The target is a TfoX/Sxy family DNA transformation protein from Caulobacteraceae.

Target sequence: MDRPVSELRGLGTVSSRLLASVGILRESDLRALGPVEAFARVRMAADPKVSLNLLYAMQAALLGIDWRQLAPEVRRALRDEALGQRPGRS

Starting nanobody: EVQLVESGGGLVQPGGSLTLSCAASGFIFSNNTMAWYRQAPGKKRELVAGVLPSGITQYMDSVKGRFTISRDNAKNSVYLQMNSLRAEDTAVYYCAALGNGRNAYTYWGQGTLVTVSS

The two are predicted to dock like this:
């Protein structure tokens, strides 16, 4: 099942456009990179001011839940990894 | 080739407990987020609990404090301890290995039925 990222729960038009601009079109593309690397590519190549809410929304979408249900410890781990990770090439 | 085999389902009274087990084979278990999903009749499948490769856990709100997910990477197994069971927990429970890295596909078990009824 390889849906466009726009069909994943919680990823709307804006998020999908940002992801598309860095080559992330389908659920399989997002799963292959993971949310931290995908976020890094968006920051580097598309929108340096992108909110951490995109990072959380991607993880929640991959779990099939609403981002507000994402546990605080999961959010902290994602944020810590994303802010400590070197930007990847896009 | 990839197999996820659930066990431990059954009939239990409200307030009771069950432990679900999922034995995995055919992939590198420690690299995947492992999760339990459930589907009640007429409802969409929903996440119950997940455990990331790091060991960090995610629960749906209605099971927090009652259910515990754990993984044993040496045994390629994931478990769901379910306590204080309620009628609304009645569902088929599925083990899932969520796709990551080069393997973008999610693998599903066949499901194990949990019935909570007086």
């Amino acid at each position: 099942m390889d849906r466009p990222v726009s069909e994943l729960r919680g990823l709307g038009t804006v998020s999908s456009r940002l992801l598309a601009s860095v080559g992330i079109l389908r659920e399989s593309d997002l799963r292959a990179l993971g949310p931290v690397e995908a976020f890094a590519r968006v920051r580097m190549a598309a929108d340096p001011k992108v909110s951490l809410n995109l990072l959380y929304a991607m993880q929640a979408a991959l779990l099939g839940i609403d981002w507000r249900q994402l546990a605080p410890e999961v959010r902290r781990a994602l944020r810590d990894e994303a802010l400590g990770q070197r930007p990847g090439r896009s | 080739e990839v197999q996820l085999v659930e066990s431990g389902g059954g009939l239990v009274q409200p307030g009771g407990s069950l432990t679900l087990s999922c034995a995995a084979s055919g992939f590198i278990f420690s690299n995947n987020t492992m999760a339990w999903y459930r589907q009640a009749p007429g409802k969409k499948r929903e996440l119950v609990a997940g455990v990331l490769p790091s060991g960090i856990t995610q629960y749906m709100d209605s099971v927090k404090g009652r259910f515990t997910i754990s993984r044993d990477n040496a045994k390629n197994s994931v478990y769901l301890q379910m306590n204080s069971l309620r009628a609304e927990d009645t569902a088929v429970y599925y083990c899932a290995a969520l796709g990551n890295g080069r393997n973008a596909y999610t693998y599903w078990g066949q499901g194990t039925l949990v019935t909570v009824s007086s």

All structures and effects on binding described here are computed, not measured.

The first round makes T33->P in the nanobody's CDR1, with each chain numbered sequentially. The threonine only grazes target L63. The variant ranks far worse than the start, which remains the working design. No reliable pose emerges, perhaps because proline removes a backbone NH and distorts the end of the loop.

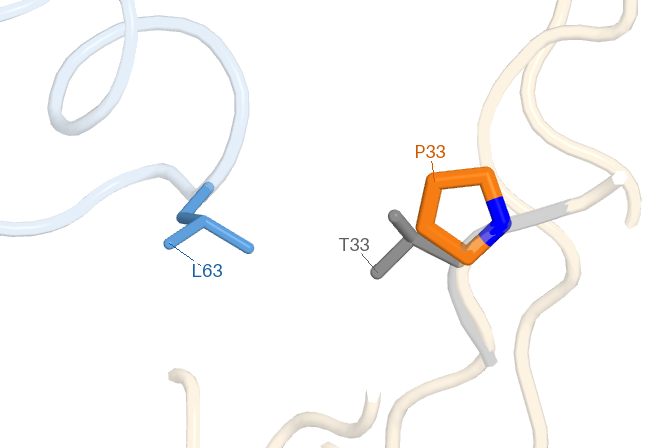
T33->P laid onto the starting pose beside target L63, with the old side chain gray, the new one orange and the target blue. Here and below, any dashes link polar atoms that lie close in one sampled model; the description keeps to bonds found in a majority of the models.

In CDR3, T106->D replaces a threonine that lightly touches target R31. This mutation scores far below the start, and the complex cannot be placed with confidence. An acid near an arginine might suggest a salt bridge, but proximity alone seems insufficient.

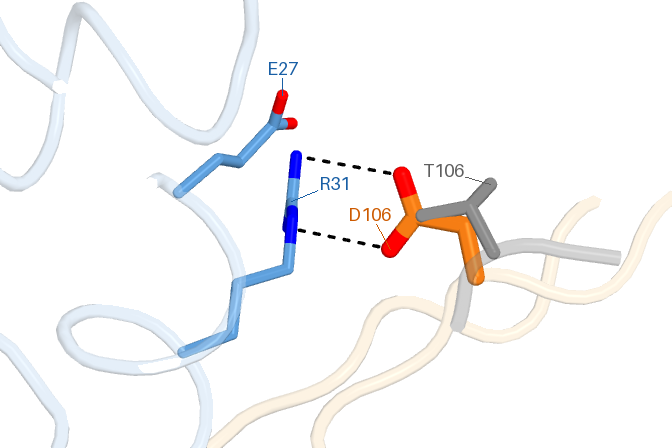
T106->D with target E27 and R31.

A104->P changes a CDR3 alanine resting against target S28. The result is a far better predicted binder and becomes the working design. Proline keeps the S28 contact and also reaches target A32, a turn along the same helix. Its ring probably covers that surface more fully while stiffening the loop.

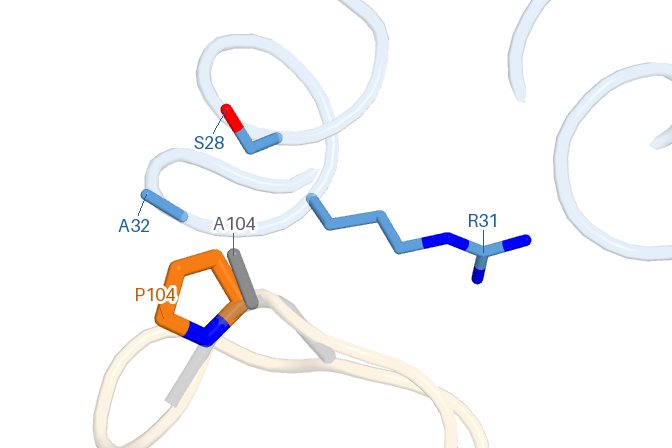
A104->P with target S28, R31 and A32.

P104->S then exchanges that ring, seated on target S28 and A32, for a small polar side chain. Serine ranks worse, so proline stays. Both contacts survive, and binder T106 gains a hydrogen bond to target R31, suggesting that proline's advantage lies in its rigidity or nonpolar surface.

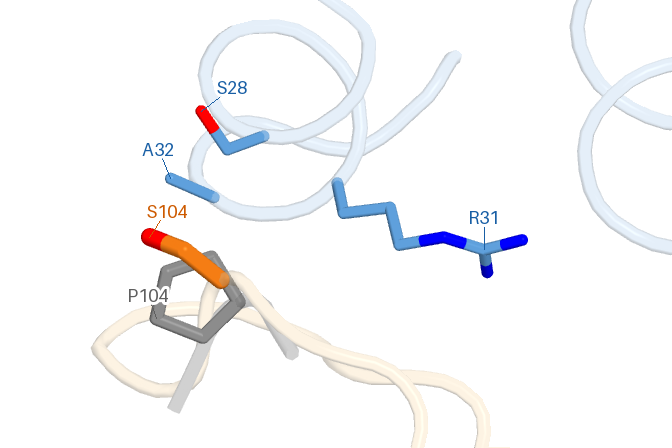
P104->S with target S28, R31 and A32.

N100->G removes a CDR3 side chain that brushes target R31 and A32. The ranking is essentially unchanged, and the working design keeps asparagine. Glycine still skims R31, while binder L98 settles against target L63. The amide appears to contribute little.

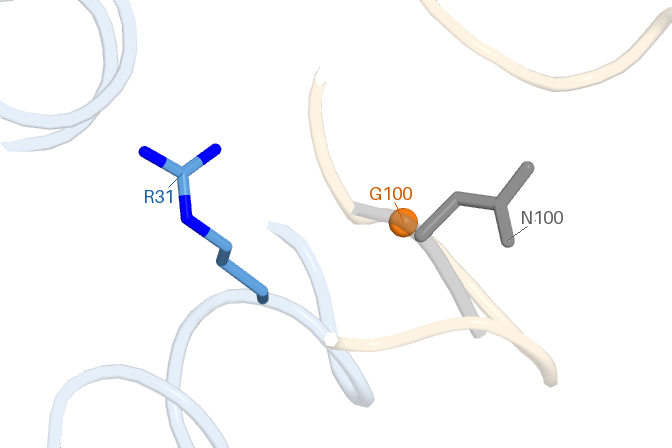
N100->G beside target R31.

In CDR2, T57->I alters a residue in marginal contact with target A71, E73 and V74. It outperforms the working design in silico and is carried forward. Isoleucine itself only grazes E73 and V74, but binder M60 now packs against target I65 and Q69, while binder I56 loses its packing on target E73. The benefit may be indirect, through a small shift in how this strand sits.

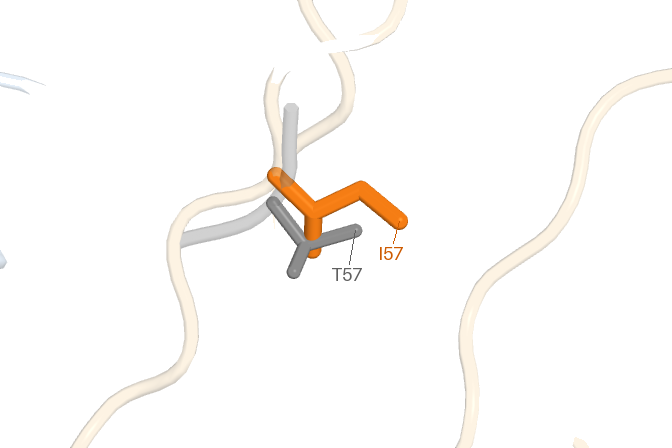
T57->I, with no target residue near enough to be drawn.

L98->E puts an acid in CDR3 where leucine lightly touches target R31, L62 and L63. The variant ranks far worse and is dropped. Glutamate forms a salt bridge with R31, and binder Y105 meets target S28, but binder Q58 loses its packing on target A71 and binder M60 leaves target I65 and Q69. The ion pair probably cannot repay those losses and the cost of placing charge beside leucines.

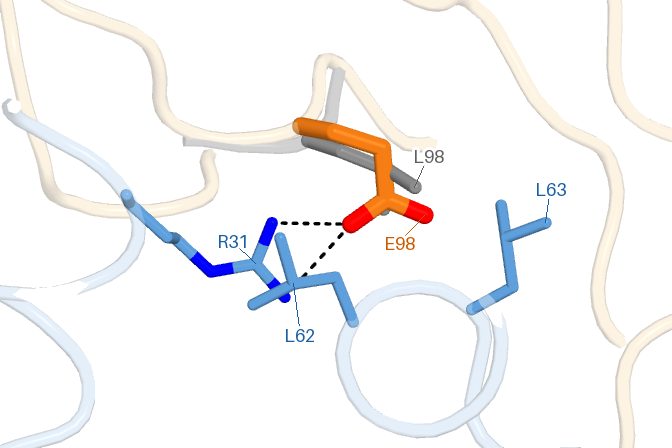
L98->E with target R31, L62 and L63.

Next door, G99->V adds a branched side chain to a CDR3 glycine that scarcely reaches target R31. Valine scores far below the working design. Its own contact stays marginal while others rearrange: binder I56 reaches target A77 and binder P104 and T106 engage R31, but binder Q58 stops packing on target L63 and A71. The loop may need glycine's small size or backbone freedom.

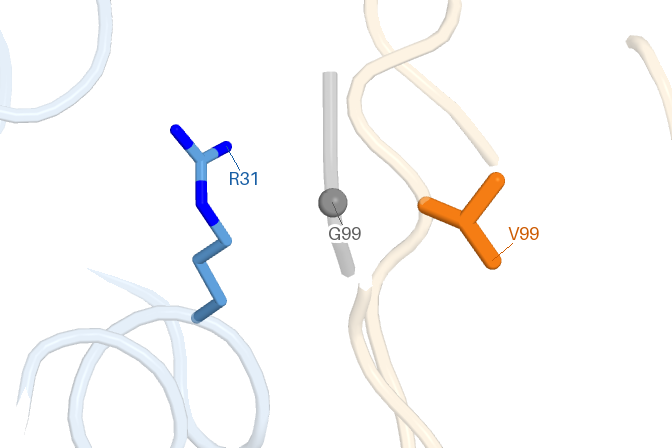
G99->V beside target R31.

G99->E places a negative charge at the same glycine, on the fringe of target R31. This is a much poorer predicted binder, and no salt bridge forms. Binder I56 and P104 pick up target A77 and D2, respectively, while binder Q58 loses its packing on target A71, again suggesting a disturbed fit.

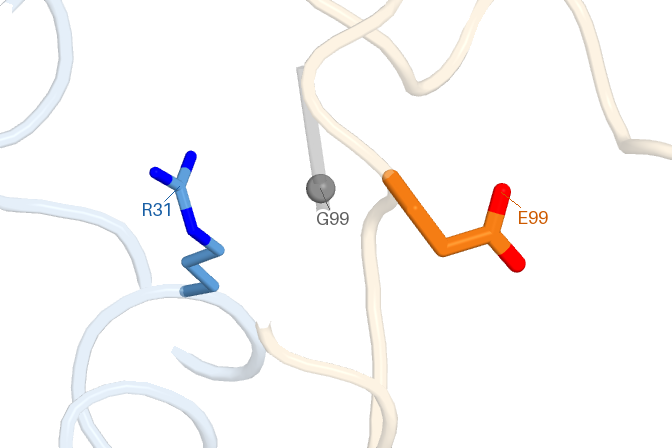
G99->E beside target R31.

N100->L swaps the asparagine skimming target R31 and A32 for a hydrophobe of similar size. It ranks about level with the working design and is not kept. Leucine and binder P104 both pack against R31, and binder G101 makes a backbone-to-backbone hydrogen bond with it. These added contacts bring no clear predicted gain.

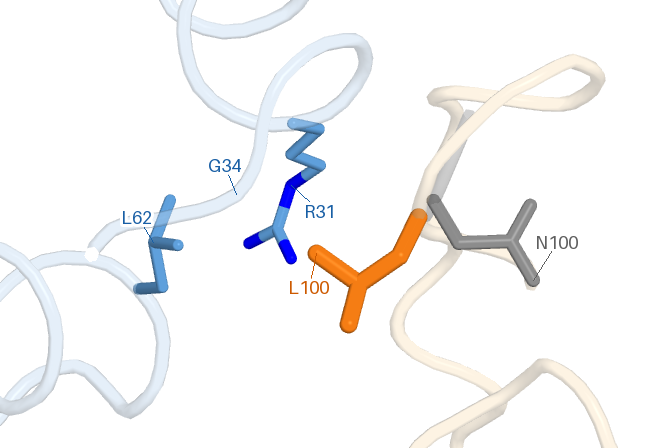
N100->L with target R31, G34 and L62.

Back in CDR2, L52->F enlarges a leucine that only just reaches target Q59. Phenylalanine ranks better and joins the working design. The ring packs on target Q59 and V74, and binder I56 regains target E73, although binder Q58 gives up packing on target L63. The larger side chain likely fills space between the two target helices.

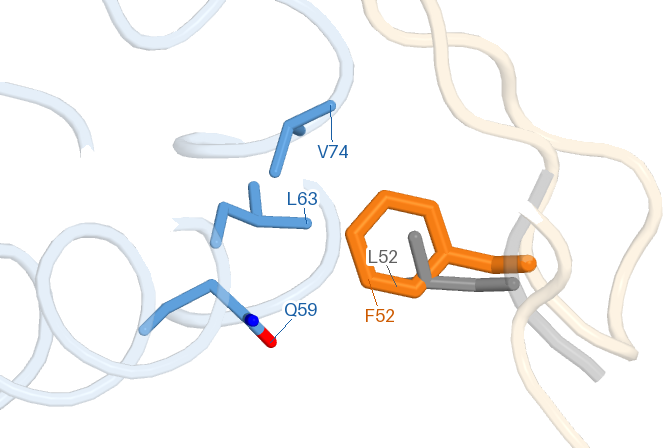
L52->F with target Q59, L63 and V74.

On this background, G99->Y substitutes an aromatic residue for the glycine grazing target R31. It underperforms in silico. Tyrosine makes no closer contact despite its size, and a new hydrogen bond from binder T106 to R31 apparently does not compensate for losing glycine.

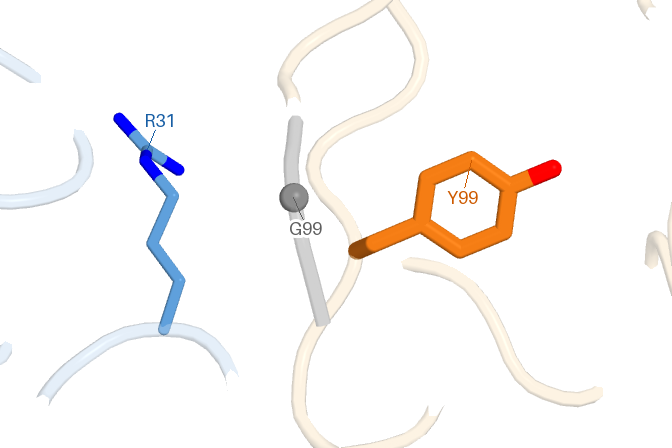
G99->Y beside target R31.

G99->F tries the ring without its hydroxyl, again where glycine brushes target R31. This round scores far below the working design. Contact with R31 remains slight and nothing else changes, so the contacts do not explain why it fares worse than tyrosine.

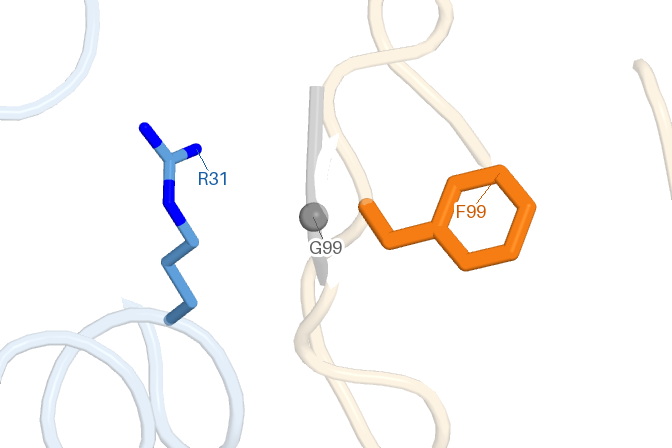
G99->F beside target R31.

G99->D gives the glycine at the edge of target R31 a short acidic side chain. The variant ranks worse, and glycine stays. Aspartate hardly engages R31, though binder T106 hydrogen-bonds to it. With branched, aromatic and acidic replacements all losing ground, a loop conformation that favors glycine is the likeliest explanation.

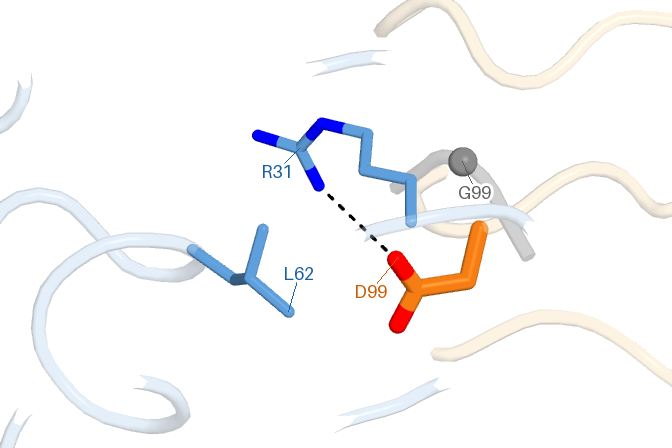
G99->D with target R31 and L62.

F52->T replaces the ring lying on target Q59 and V74 with a small polar residue. Threonine makes a far poorer predicted binder. It holds no consistent contact with the target, supporting the idea that this position needs enough bulk to span the gap.

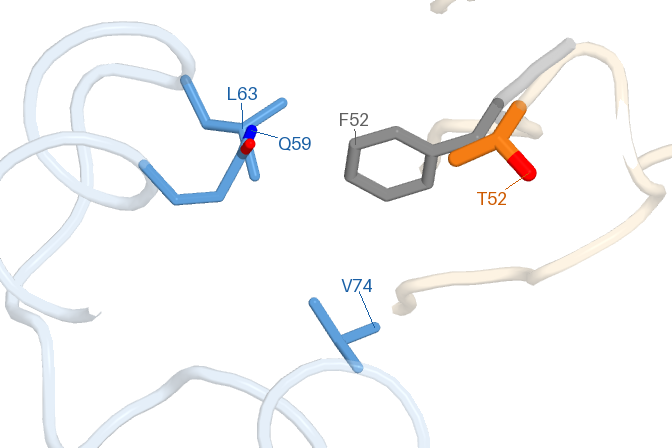
F52->T with target Q59, L63 and V74.

Q58->T shortens a CDR2 glutamine that packs against target I65 and L70 and hydrogen-bonds to the backbone of target Q69 and A71. The mutation underperforms by a wide margin in silico, leaving no dependable pose. Threonine is probably too short to reach the backbone groups that anchor the nanobody on this target loop.

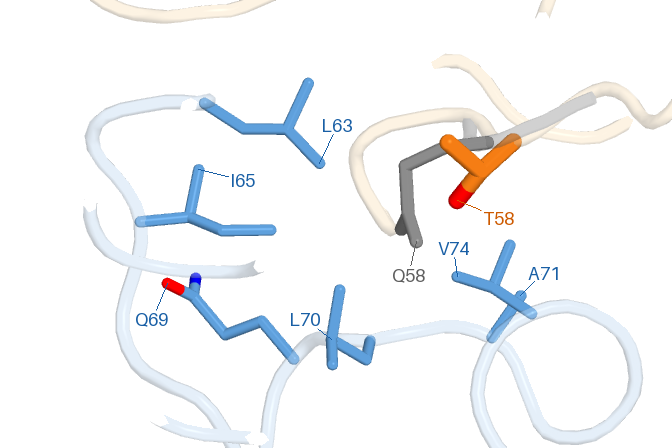
Q58->T laid onto the working design's pose, with target L63, I65, Q69, L70, A71 and V74.

I56->V trims one carbon from a CDR2 residue resting on target E73 and V74. The two designs score about the same, and isoleucine is retained. Valine preserves both contacts, so the extra carbon seems dispensable.

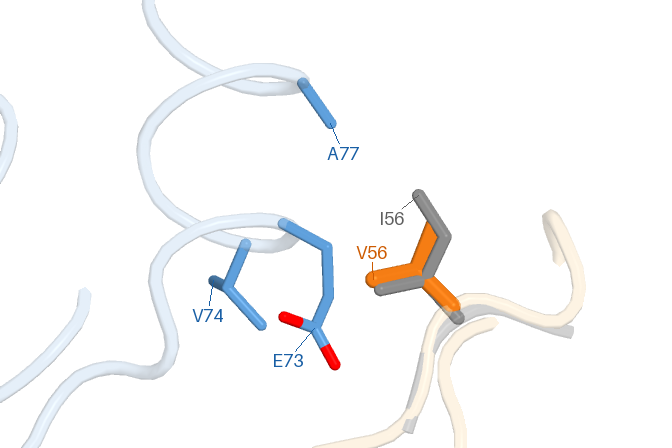
I56->V with target E73, V74 and A77.

F52->Y adds a hydroxyl to the ring that sits against target Q59 and V74. Tyrosine scores below phenylalanine, which stays. It keeps the packing and adds a hydrogen bond to Q59, but that bond may not repay the cost of stripping water from the hydroxyl.

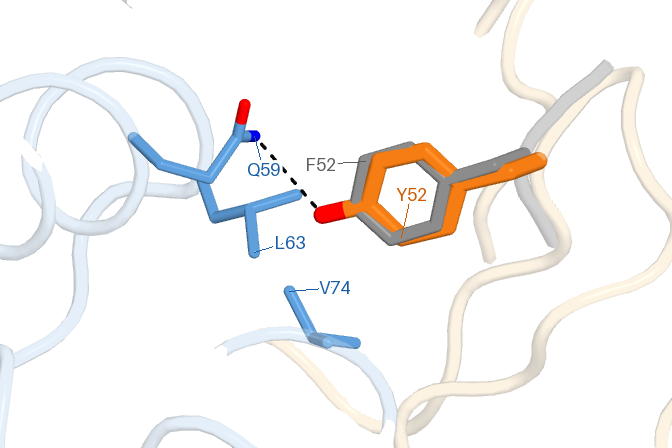
F52->Y with target Q59, L63 and V74.

The best design of the series carries L52->F, T57->I and A104->P. It ranks far better than the start, and its interface is predicted with confidence.

Its sequence: EVQLVESGGGLVQPGGSLTLSCAASGFIFSNNTMAWYRQAPGKKRELVAGVFPSGIIQYMDSVKGRFTISRDNAKNSVYLQMNSLRAEDTAVYYCAALGNGRNPYTYWGQGTLVTVSS

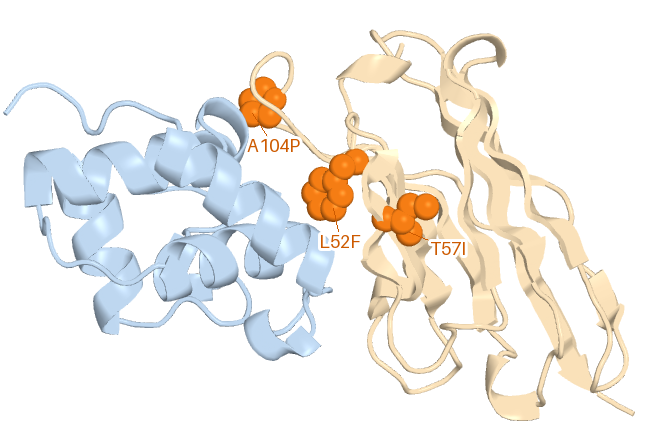
The whole final complex, with the target pale blue, the binder pale orange and the side chains that differ from the start as orange spheres.

The predictions favor a binder that holds the target's L63 to V74 stretch with CDR2 and the framework. Binder Q58 supplies a long amide that reaches the backbone of target Q69 and A71. Position 52 does best with a nonpolar aromatic against target Q59 and V74, while position 56 accepts isoleucine or valine against target E73 and V74. Isoleucine is preferred to threonine at 57, probably indirectly. In the framework, Y37 hydrogen-bonds to the backbone of target L63, and L47 and M60 cover target I65, though none of these was varied.

In CDR3, the predictions favor proline at 104 against target S28 and A32, and glycine at 99, while position 100 is tolerant. Binder G101 pairs with the backbone of target R31, and binder Y105 lies on target D2 and S28, both untested by mutation. The changes to avoid are acids at binder 98, 99 or 106 despite the nearby target R31, other side chains at 99, proline at 33, shortening Q58, and a small or hydroxyl-bearing residue at 52. Here, close nonpolar fit and preserved loop shape appear to do more for predicted binding than an added salt bridge or hydrogen bond.